A minibinder against phenylacetate-CoA oxygenase subunit PaaI

The target is PaaI from Ilumatobacter: MSLKAAERAHLLALADDEHMVGARHTNWIGLGPFLEEDLAFCSIAQDELGHAIGLYEILLADDPDRNVTDLDEFAMLRAAADYRSCWLAEVECSEWNDSLVRHWLYDRAESLRWEALTGCSDGRVAALANRALREENFHLDHAQRFMSRVAGVDVTGKIATSINWLFPIARGLWDELAAGDPVAMDFASRSVGELAVEWEALIADDLKKWGVDITLPDGNVAADQAHRTIRSDGFGAFHADLQRVILLDTSAVW

The starting binder, a 64-residue miniprotein, is: MKYAYLQYMILEALIEVGDLYFSGKIDEKEARELKKVGLDMFYNPSSKETLKEFEEVLEEIRKR

Predicted complex (target, then binder):
């Protein structure tokens, strides 16, 4: 069954999110304060890159007008302006607490997004969503355990500082694409707006459960992302890093 | 294979490092050293042959 342009746009945004977040998590493998949690980032990064690969392969197979047919070219060599990742997936986390908070905020959202696709009319997408949702349960459990462990001993306020920085950026996850609402096309079971409301409630419940007494900031980068068409300030450097190895030897067989 | 697939497989090998640590086959120092080797393959030019060599090292540790 052929995907509509709006459905492909929705999958591309999800794929680019998964790709960028997965790649960002690899920056922290080996740097975390607790080896157990650090090793969990290996599995998390692998699953997110696997999700991105699966989505890119569906997109490449389904678009008869596509000029690009190679997975590596599509995943890594598109012009920066052609990526549709949200800024949460793109920003550089300079400390482990930033990476942990991003992981938690993203995984809460990702669980909701995959759940909304488990009944998708496209069988390839539904199968991937059902598998991804099961994997995401482990990731979210890890994020919650790790956050619970460190939030109780955050004597310097690092976790609170990370949340204050990243929460307005995380709201950009729910920036609607210009292509339209996937619910109206029977592609997803819940709208971006419905998921955003539930996500904020889940985040607030998590903070209450952990005894983190902060007021979540009001900001939202969605307008600045302009329907996910504008990259974050640091994306250019990030994108160059993603491309670096493949561009060193364009004839390489990996 | 595509580079994206190689990246995925390198991460699978790093998961194996974690499994060896949690099963008691290696200690924290060894786990961190092995992860550095795997991350080097992820961030620098690498090949299927290099990954296979790393996987063989992990398999030898598993047999301890």
């Amino acid at each position: 069954m052929s995907l509509k342009a709006a459905e492909r746009a929705h999958l591309l945004a999800l794929a680019d999110d998964e790709h960028m977040v997965g790649a960002r998590h690899t920056n922290w493998i080996g740097l975390g304060p607790f080896l157990e949690e650090d090793l969990a980032f290996c599995s998390i990064a692998q699953d997110e890159l696997g999700h991105a690969i699966g989505l890119y392969e569906i997109l490449l197979a389904d678009d008869p007008d596509r000029n690009v047919t190679d997975l590596d070219e599509f995943a890594m060599l598109r012009a920066a302006a052609d990526y549709r990742s949200c800024w949460l997936a793109e920003v550089e986390c300079s400390e482990w607490n930033d990476s942990l908070v991003r992981h938690w905020l993203y995984d809460r959202a990702e669980s909701l997004r995959w759940e909304a696709l488990t009944g998708c009319s496209d069988g390839r997408v539904a199968a991937l969503a059902n598998r991804a949702l099961r994997e995401e349960n482990f990731h979210l459990d890890h994020a919650q355990r790790f956050m619970s462990r460190v939030a109780g001993v955050d004597v310097t306020g690092k976790i609170a500082t990370s949340i204050n920085w990243l929460f307005p950026i995380a709201r950009g996850l729910w920036d609607e694409l210009a292509a339209g609402d996937p619910v109206a096309m029977d592609f997803a079971s819940r709208s971006v707006g419905e998921l955003a409301v539930e996500w904020e409630a889940l985040i607030a419940d998590d903070l209450k459960k952990w005894g983190v007494d902060i007021t979540l900031p009001d900001g939202n980068v969605a307008a600045d992302q302009a329907h996910r068409t504008i990259r974050s300030d640091g994306f250019g450097a990030f994108h160059a890093d993603l491309q670096r190895v493949i561009l060193l030897d364009t004839s390489a067989v990996w | 294979m595509k580079y994206a697939y190689l990246q995925y497989m390198i991460l699978e090998a790093l998961i194996e490092v974690g499994d060896l640590y949690f099963s008691g086959k290696i200690d924290e120092k060894e786990a961190r050293e092995l992860k550095k080797v795997g991350l080097d393959m992820f961030y620098n030019p690498s090949s299927k042959e290099t990954l296979k060599e790393f996987e063989e090292v992990l398999e030898e540790i598993r047999k301890r």

The site is mostly helical. It runs from target Leu35, Asp38 and Leu39, past Thr26, Cys42 and Gln46, to a nonpolar patch around Leu49, Ile53, Leu71 and Met76, bordered by acidic residues. Target Arg244, Val245 and Trp254 also take part. All structures and outcomes here are computed predictions about the interface, not measurements. Each mutant is made from and compared with the template, the best design so far. Mutated residues always belong to the binder.

1. Tyrosine 5 to leucine replaces a ring that lies against target Ile53 and Leu71 and hydrogen bonds to Glu57. The mutant ranks far worse and cannot be placed reliably on the target. Loss of both the broad ring and its hydroxyl is a plausible cause.

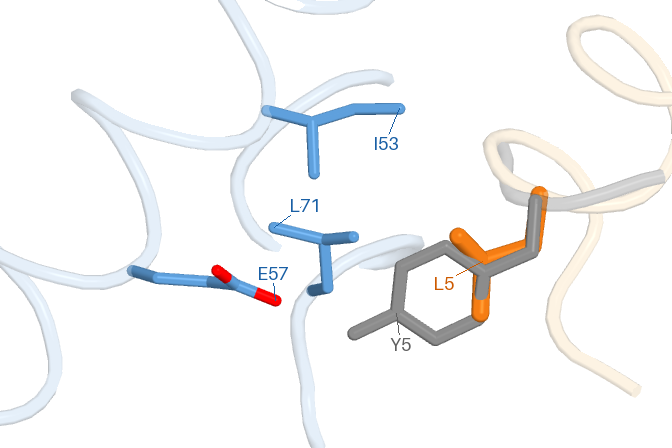
Tyrosine 5 to leucine, with the old side chain gray, the new one orange, and target Ile53, Glu57 and Leu71 blue. Each close-up shows one of several predicted models, with close polar atoms joined by dashes; the text follows the consensus of the predictions, so the two can differ.

2. Lysine 2 to tyrosine alters the salt-bridge partner of target Asp70, and isoleucine 15 to methionine alters a contact with target Cys42, Ser43 and Gln46. The pair is predicted to be harmful. The binder's position is uncertain, and neither mutation can be singled out.

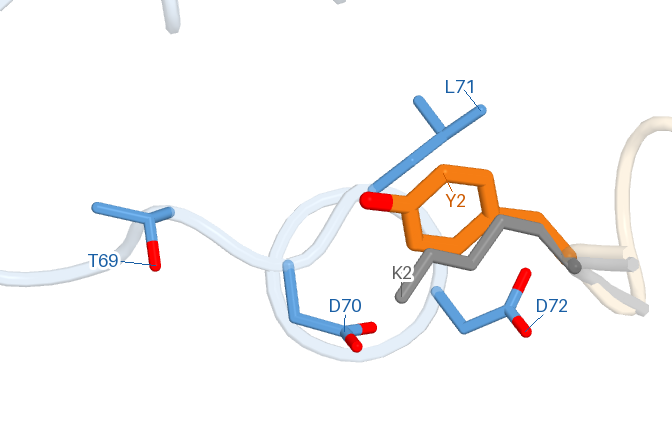
Lysine 2 to tyrosine, beside target Asp70, Leu71 and Asp72.

3. Glutamate 28 to phenylalanine changes a second-helix residue resting on target Leu35. By the model, this mutant is less likely to bind. No dependable arrangement emerges, so the contacts offer no explanation.

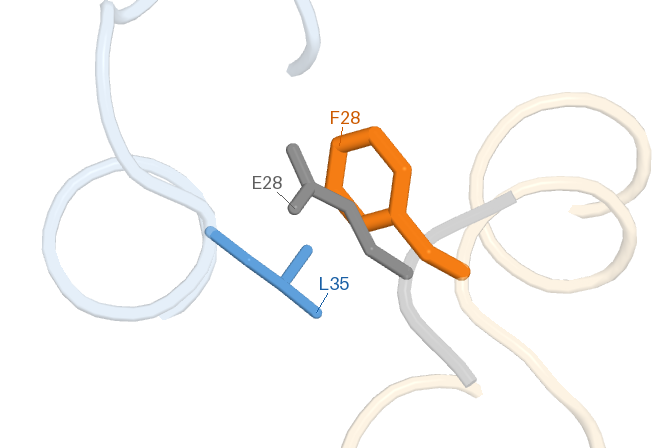
Glutamate 28 to phenylalanine, beside target Leu35.

4. Lysine 2 to tyrosine, tyrosine 5 to lysine and glutamine 7 to isoleucine come together. The old residues respectively pair with target Asp70, bond to Glu57 and graze Met76. The result ranks far worse, with no trustworthy binding geometry. Losing Tyr5 may matter, as in mutant 1, even though lysine could in principle pair with Glu57.

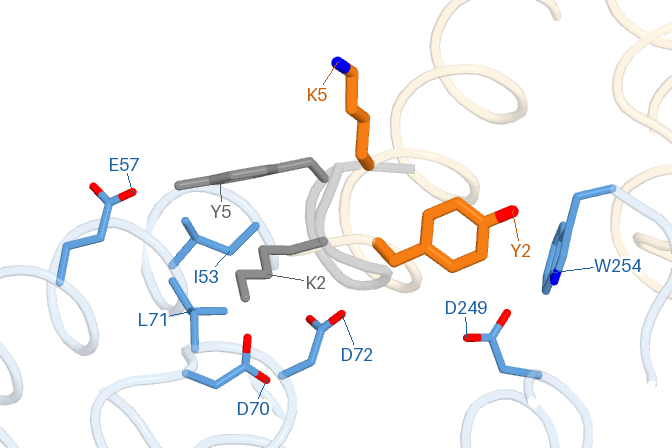
Lysine 2 to tyrosine and tyrosine 5 to lysine, near target Ile53, Glu57, Asp70 and Leu71.

5. Leucine 11 to aspartate changes a contact with target Thr26, Ala45 and Gln46, while phenylalanine 22 to methionine changes one with Glu36 and Leu39. The combination is predicted to be very harmful, and its placement is unresolved. The cost of burying a charge at position 11 is one possible reason.

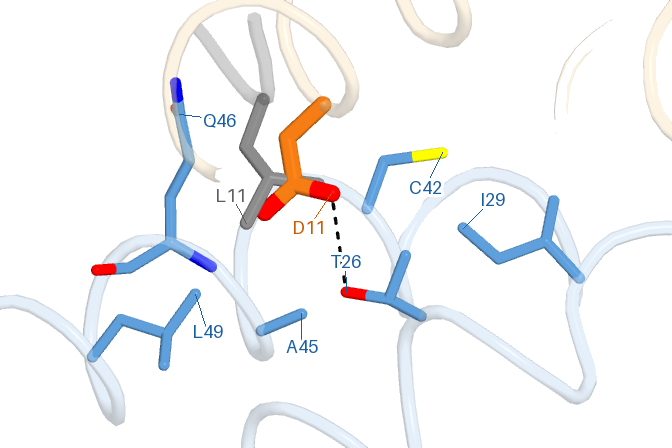
Leucine 11 to aspartate, among target Thr26, Ala45, Gln46 and Leu49.

6. Alanine 4 to valine enlarges a side chain touching target Ile53 and Leu71, where the binder's backbone hydrogen bonds to Asp72. The mutant ranks far better and becomes the template. Valine keeps these contacts and reaches target Met76, while binder Tyr3 gains target Ile246. The added methyl groups probably fill a nonpolar hollow that alanine leaves partly empty.

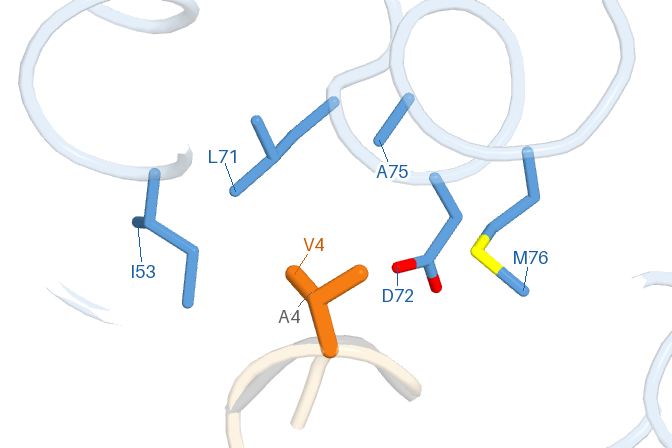
Alanine 4 to valine, among target Ile53, Leu71, Asp72 and Met76.

7. Valine 4 to isoleucine, in that hollow, accompanies phenylalanine 22 to tyrosine, by target Glu36 and Leu39, and tyrosine 43 to arginine, which replaces a hydrogen-bond partner of target Thr26 and Asn27. The set is predicted to be helpful, and all three are kept. Ile4 trades target Met76 for Leu49, and Tyr22 rests on Leu39. Arg43 loses Thr26 but bonds to Asn27 and, through its backbone, Arg244. Better filling of the hollow may contribute, though it is not isolated.

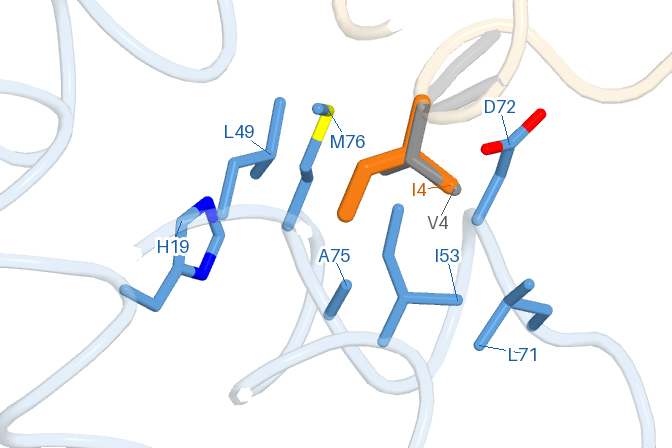
Valine 4 to isoleucine, among target Leu49, Ile53, Leu71 and Met76.

8. Isoleucine 4 to tyrosine puts a ring against target Leu49, Ile53 and Leu71. With it come tyrosine 21 to valine, by target Leu35 and Leu39, and tyrosine 22 to phenylalanine, by Leu39. The model finds this mutant far less likely to bind. Tyr4 adds target His19, Tyr56, Ala75 and Met76, but binder Tyr3 loses Ile246 and Val21 loses Leu39. The ring may crowd the hollow, or Val21 may cover too little surface.

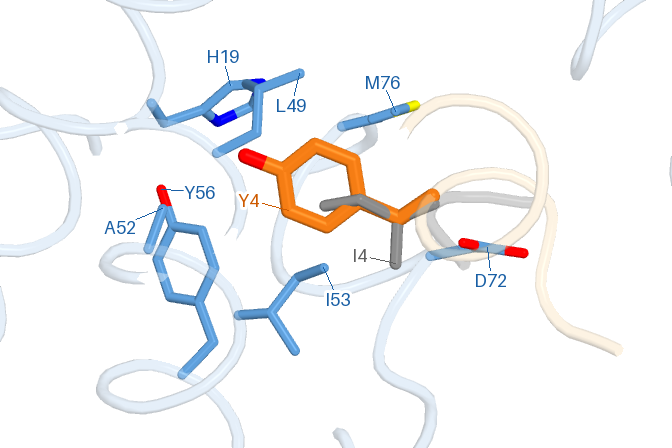
Isoleucine 4 to tyrosine, among target His19, Leu49, Ile53, Tyr56 and Met76.

9. Tyrosine 3 to phenylalanine removes the hydroxyl from a ring set among target Met76, Val245, Ile246 and Trp254. The mutation is predicted to be harmless, and the template stays. Phenylalanine makes the same contacts, suggesting that the hydroxyl contributes little.

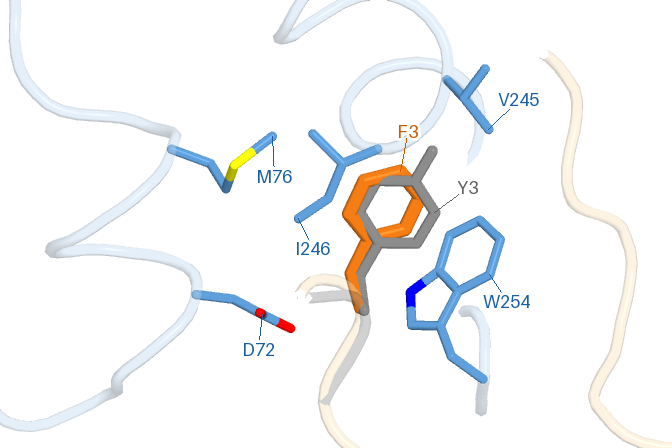
Tyrosine 3 to phenylalanine, among target Met76, Val245, Ile246 and Trp254.

10. Tyrosine 3 to phenylalanine recurs with glutamate 12 to lysine and lysine 35 to isoleucine. Glu12 skims target Gln46, while Lys35 touches Leu39 and forms a salt bridge and a hydrogen bond with Asp38. The mutant ranks better and is the new template. Phe3 and Lys12 keep their predecessors' contacts, Ile35 retains only Leu39, and binder Tyr8 loses its backbone bond to Gln46. Since Phe3 alone is neutral, the gain probably involves nonpolar packing at 35 or a charge at 12 better suited to an acidic target.

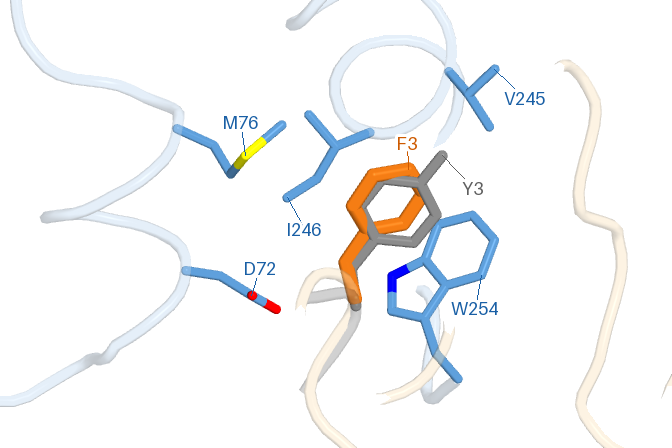
Tyrosine 3 to phenylalanine, with target Asp72, Met76, Val245, Ile246 and Trp254.

11. Tyrosine 8 to asparagine shrinks a residue lying over target Gln46, Gly50 and Ile53, and leucine 14 to phenylalanine enlarges one on Cys42. Together they rank worse. Asn8 hydrogen bonds to Gln46 and reaches Leu49 but leaves Gly50. Phe14 stays on Cys42, which binder Ile15 no longer touches. Either uncovering the glycine or crowding the cysteine could be responsible.

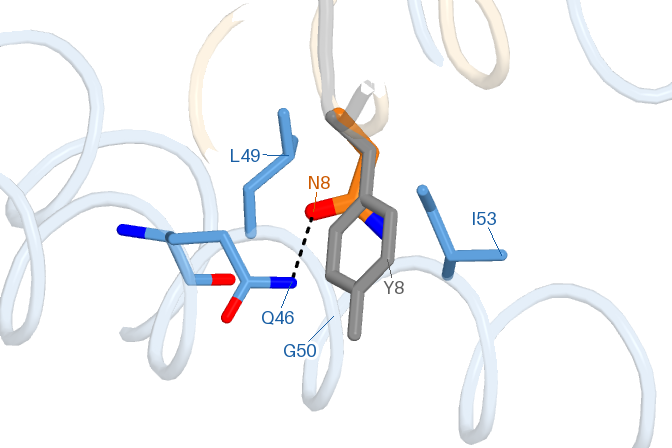
Tyrosine 8 to asparagine, beside target Gln46, Leu49, Gly50 and Ile53.

12. Isoleucine 4 to alanine, lysine 12 to glutamate and isoleucine 35 to lysine restore starting residues at the hollow, target Gln46 and target Leu39, respectively. Binding becomes far less likely, by the model. Lys35 regains the Asp38 salt bridge, but Ala4 falls short of Leu49, and binder Tyr8 and Leu11 lose target Ile53 and Thr26. Given mutant 6, the emptied hollow is probably a major cause.

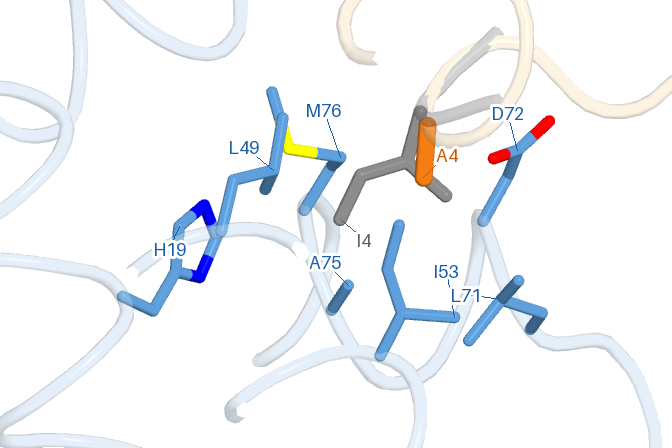
Isoleucine 4 to alanine, among target Leu49, Ile53, Leu71 and Met76.

13. Lysine 2 to serine shortens a residue that pairs with target Asp70 and leans on Leu71 and Asp72. The ranking is about the same, so the template keeps lysine. Serine only brushes the target, while binder Ile4 gains target His19 and Tyr8 gains Leu49. The salt bridge seems dispensable, or these gains offset its loss.

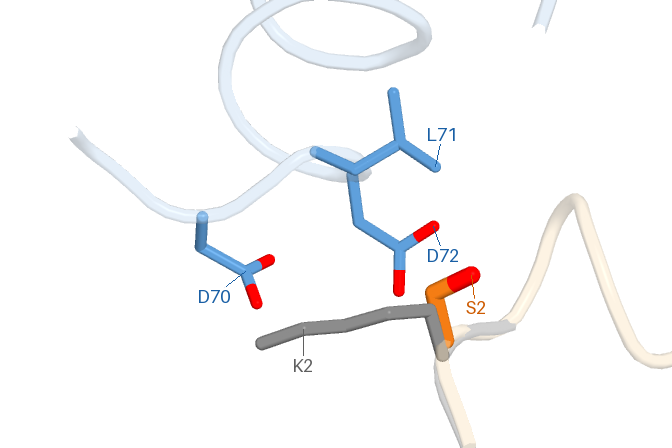
Lysine 2 to serine, beside target Asp70, Leu71 and Asp72.

14. Isoleucine 15 to valine trims a residue on target Cys42, Ser43 and Gln46, and proline 45 to glycine changes a loop residue touching target Val245. By the model the mutant is more likely to bind, and both mutations carry forward. Val15 keeps its partners and Gly45 hardly meets Val245, while binder Leu11 reaches target Leu49 and Lys12 settles against Gln46. A smaller side chain or a freer loop may let the first helix sit closer.

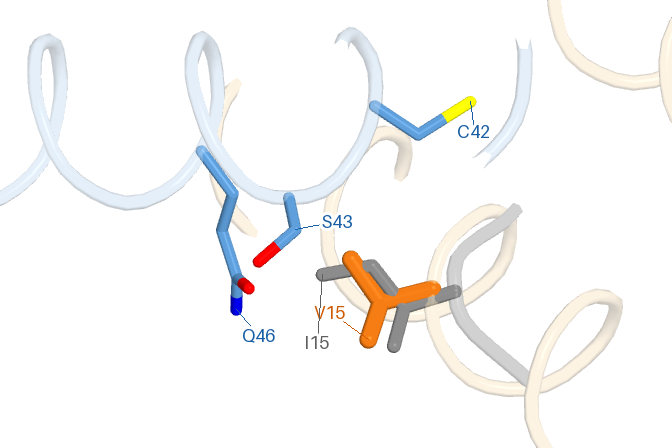
Isoleucine 15 to valine, beside target Cys42, Ser43 and Gln46.

15. Lysine 2 to arginine, at target Asp70 and Asp72, joins leucine 11 to aspartate, at Thr26, Ala45, Gln46 and Leu49. These mutations are predicted to be harmful. Arg2 preserves the salt bridge, whereas Asp11 holds only Gln46. As in mutant 5, the likely fault is a short, charged side chain in a largely nonpolar setting.

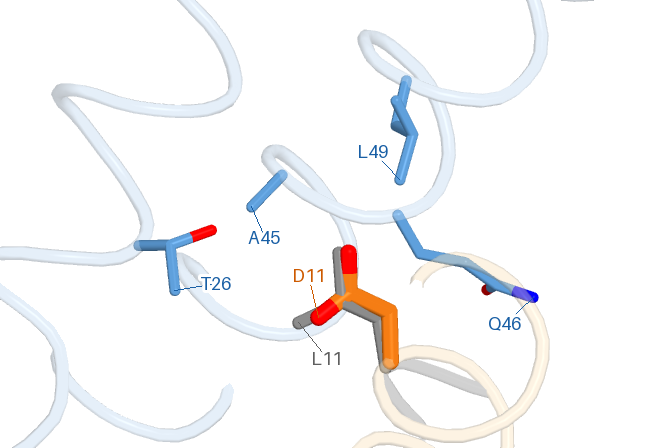
Leucine 11 to aspartate, with target Thr26, Ala45, Gln46 and Leu49.

16. Glutamate 28 to lysine reverses a charge next to target Leu35, and phenylalanine 42 to tyrosine adds a hydroxyl to a ring on Thr26. The mutant ranks about level with the template, which is retained. Both contacts persist, so neither appears to depend on the altered groups.

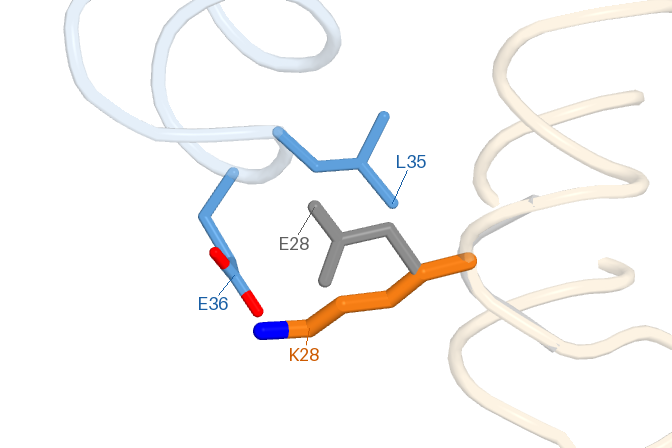
Glutamate 28 to lysine, beside target Leu35 and Glu36.

17. Leucine 14 to tryptophan enlarges a side chain touching target Cys42. This mutant ranks worse. Trp14 also reaches target Ile29, but binder Leu39 loses that residue and binder Leu11 loses target Thr26. The indole seems to make its new contact at its neighbours' expense.

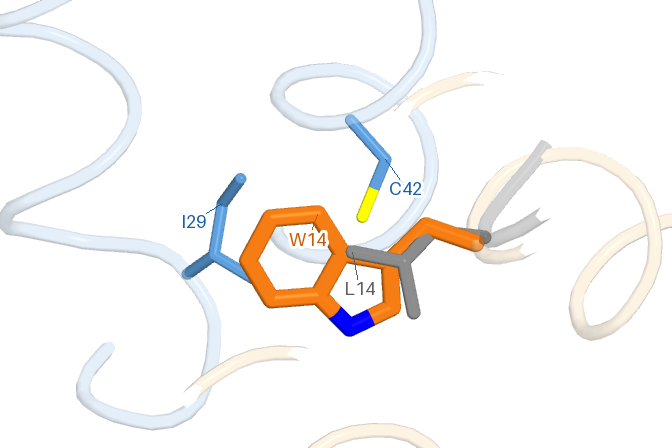
Leucine 14 to tryptophan, beside target Ile29 and Cys42.

The best design overall is mutant 14: MKFIYLQYMILKALVEVGDLYYSGKIDEKEARELIKVGLDMFRNGSSKETLKEFEEVLEEIRKR

It differs from the start by Phe3, Ile4, Lys12, Val15, Tyr22, Ile35, Arg43 and Gly45. It ranks far better than the starting binder, and its interface is predicted with confidence.

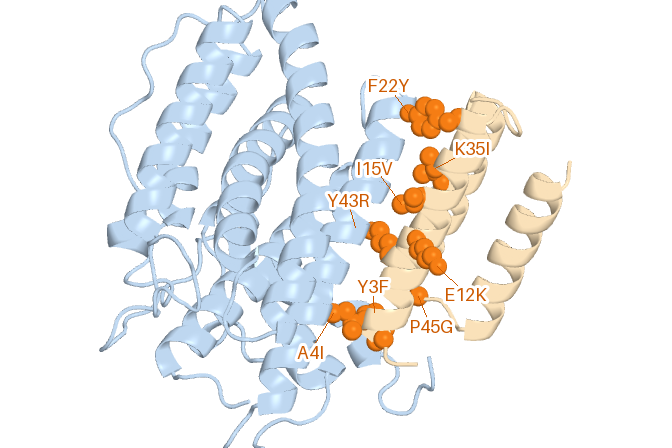
The final complex, with the target pale blue, the binder pale orange and side chains that differ from the start as orange spheres.

The predictions favor a binder whose first helix carries the interface with closely fitted nonpolar side chains. The clearest preference is for valine or isoleucine at position 4, in the hollow by target Leu49, Ile53 and Leu71. Around it they favor phenylalanine or tyrosine at 3 and a tyrosine at 5 that reaches target Glu57. Leucine suits 14 and, on evidence from combined mutations, leucine suits 11, tyrosine 8 and valine 15. Binder Tyr21, Tyr22 and Ile35 cover the patch around target Leu39, and the salt bridges from positions 2 and 35 appear optional. The predictions disfavor alanine at 4, leucine at 5 and tryptophan at 14, and probably also tyrosine at 4 and aspartate at 11.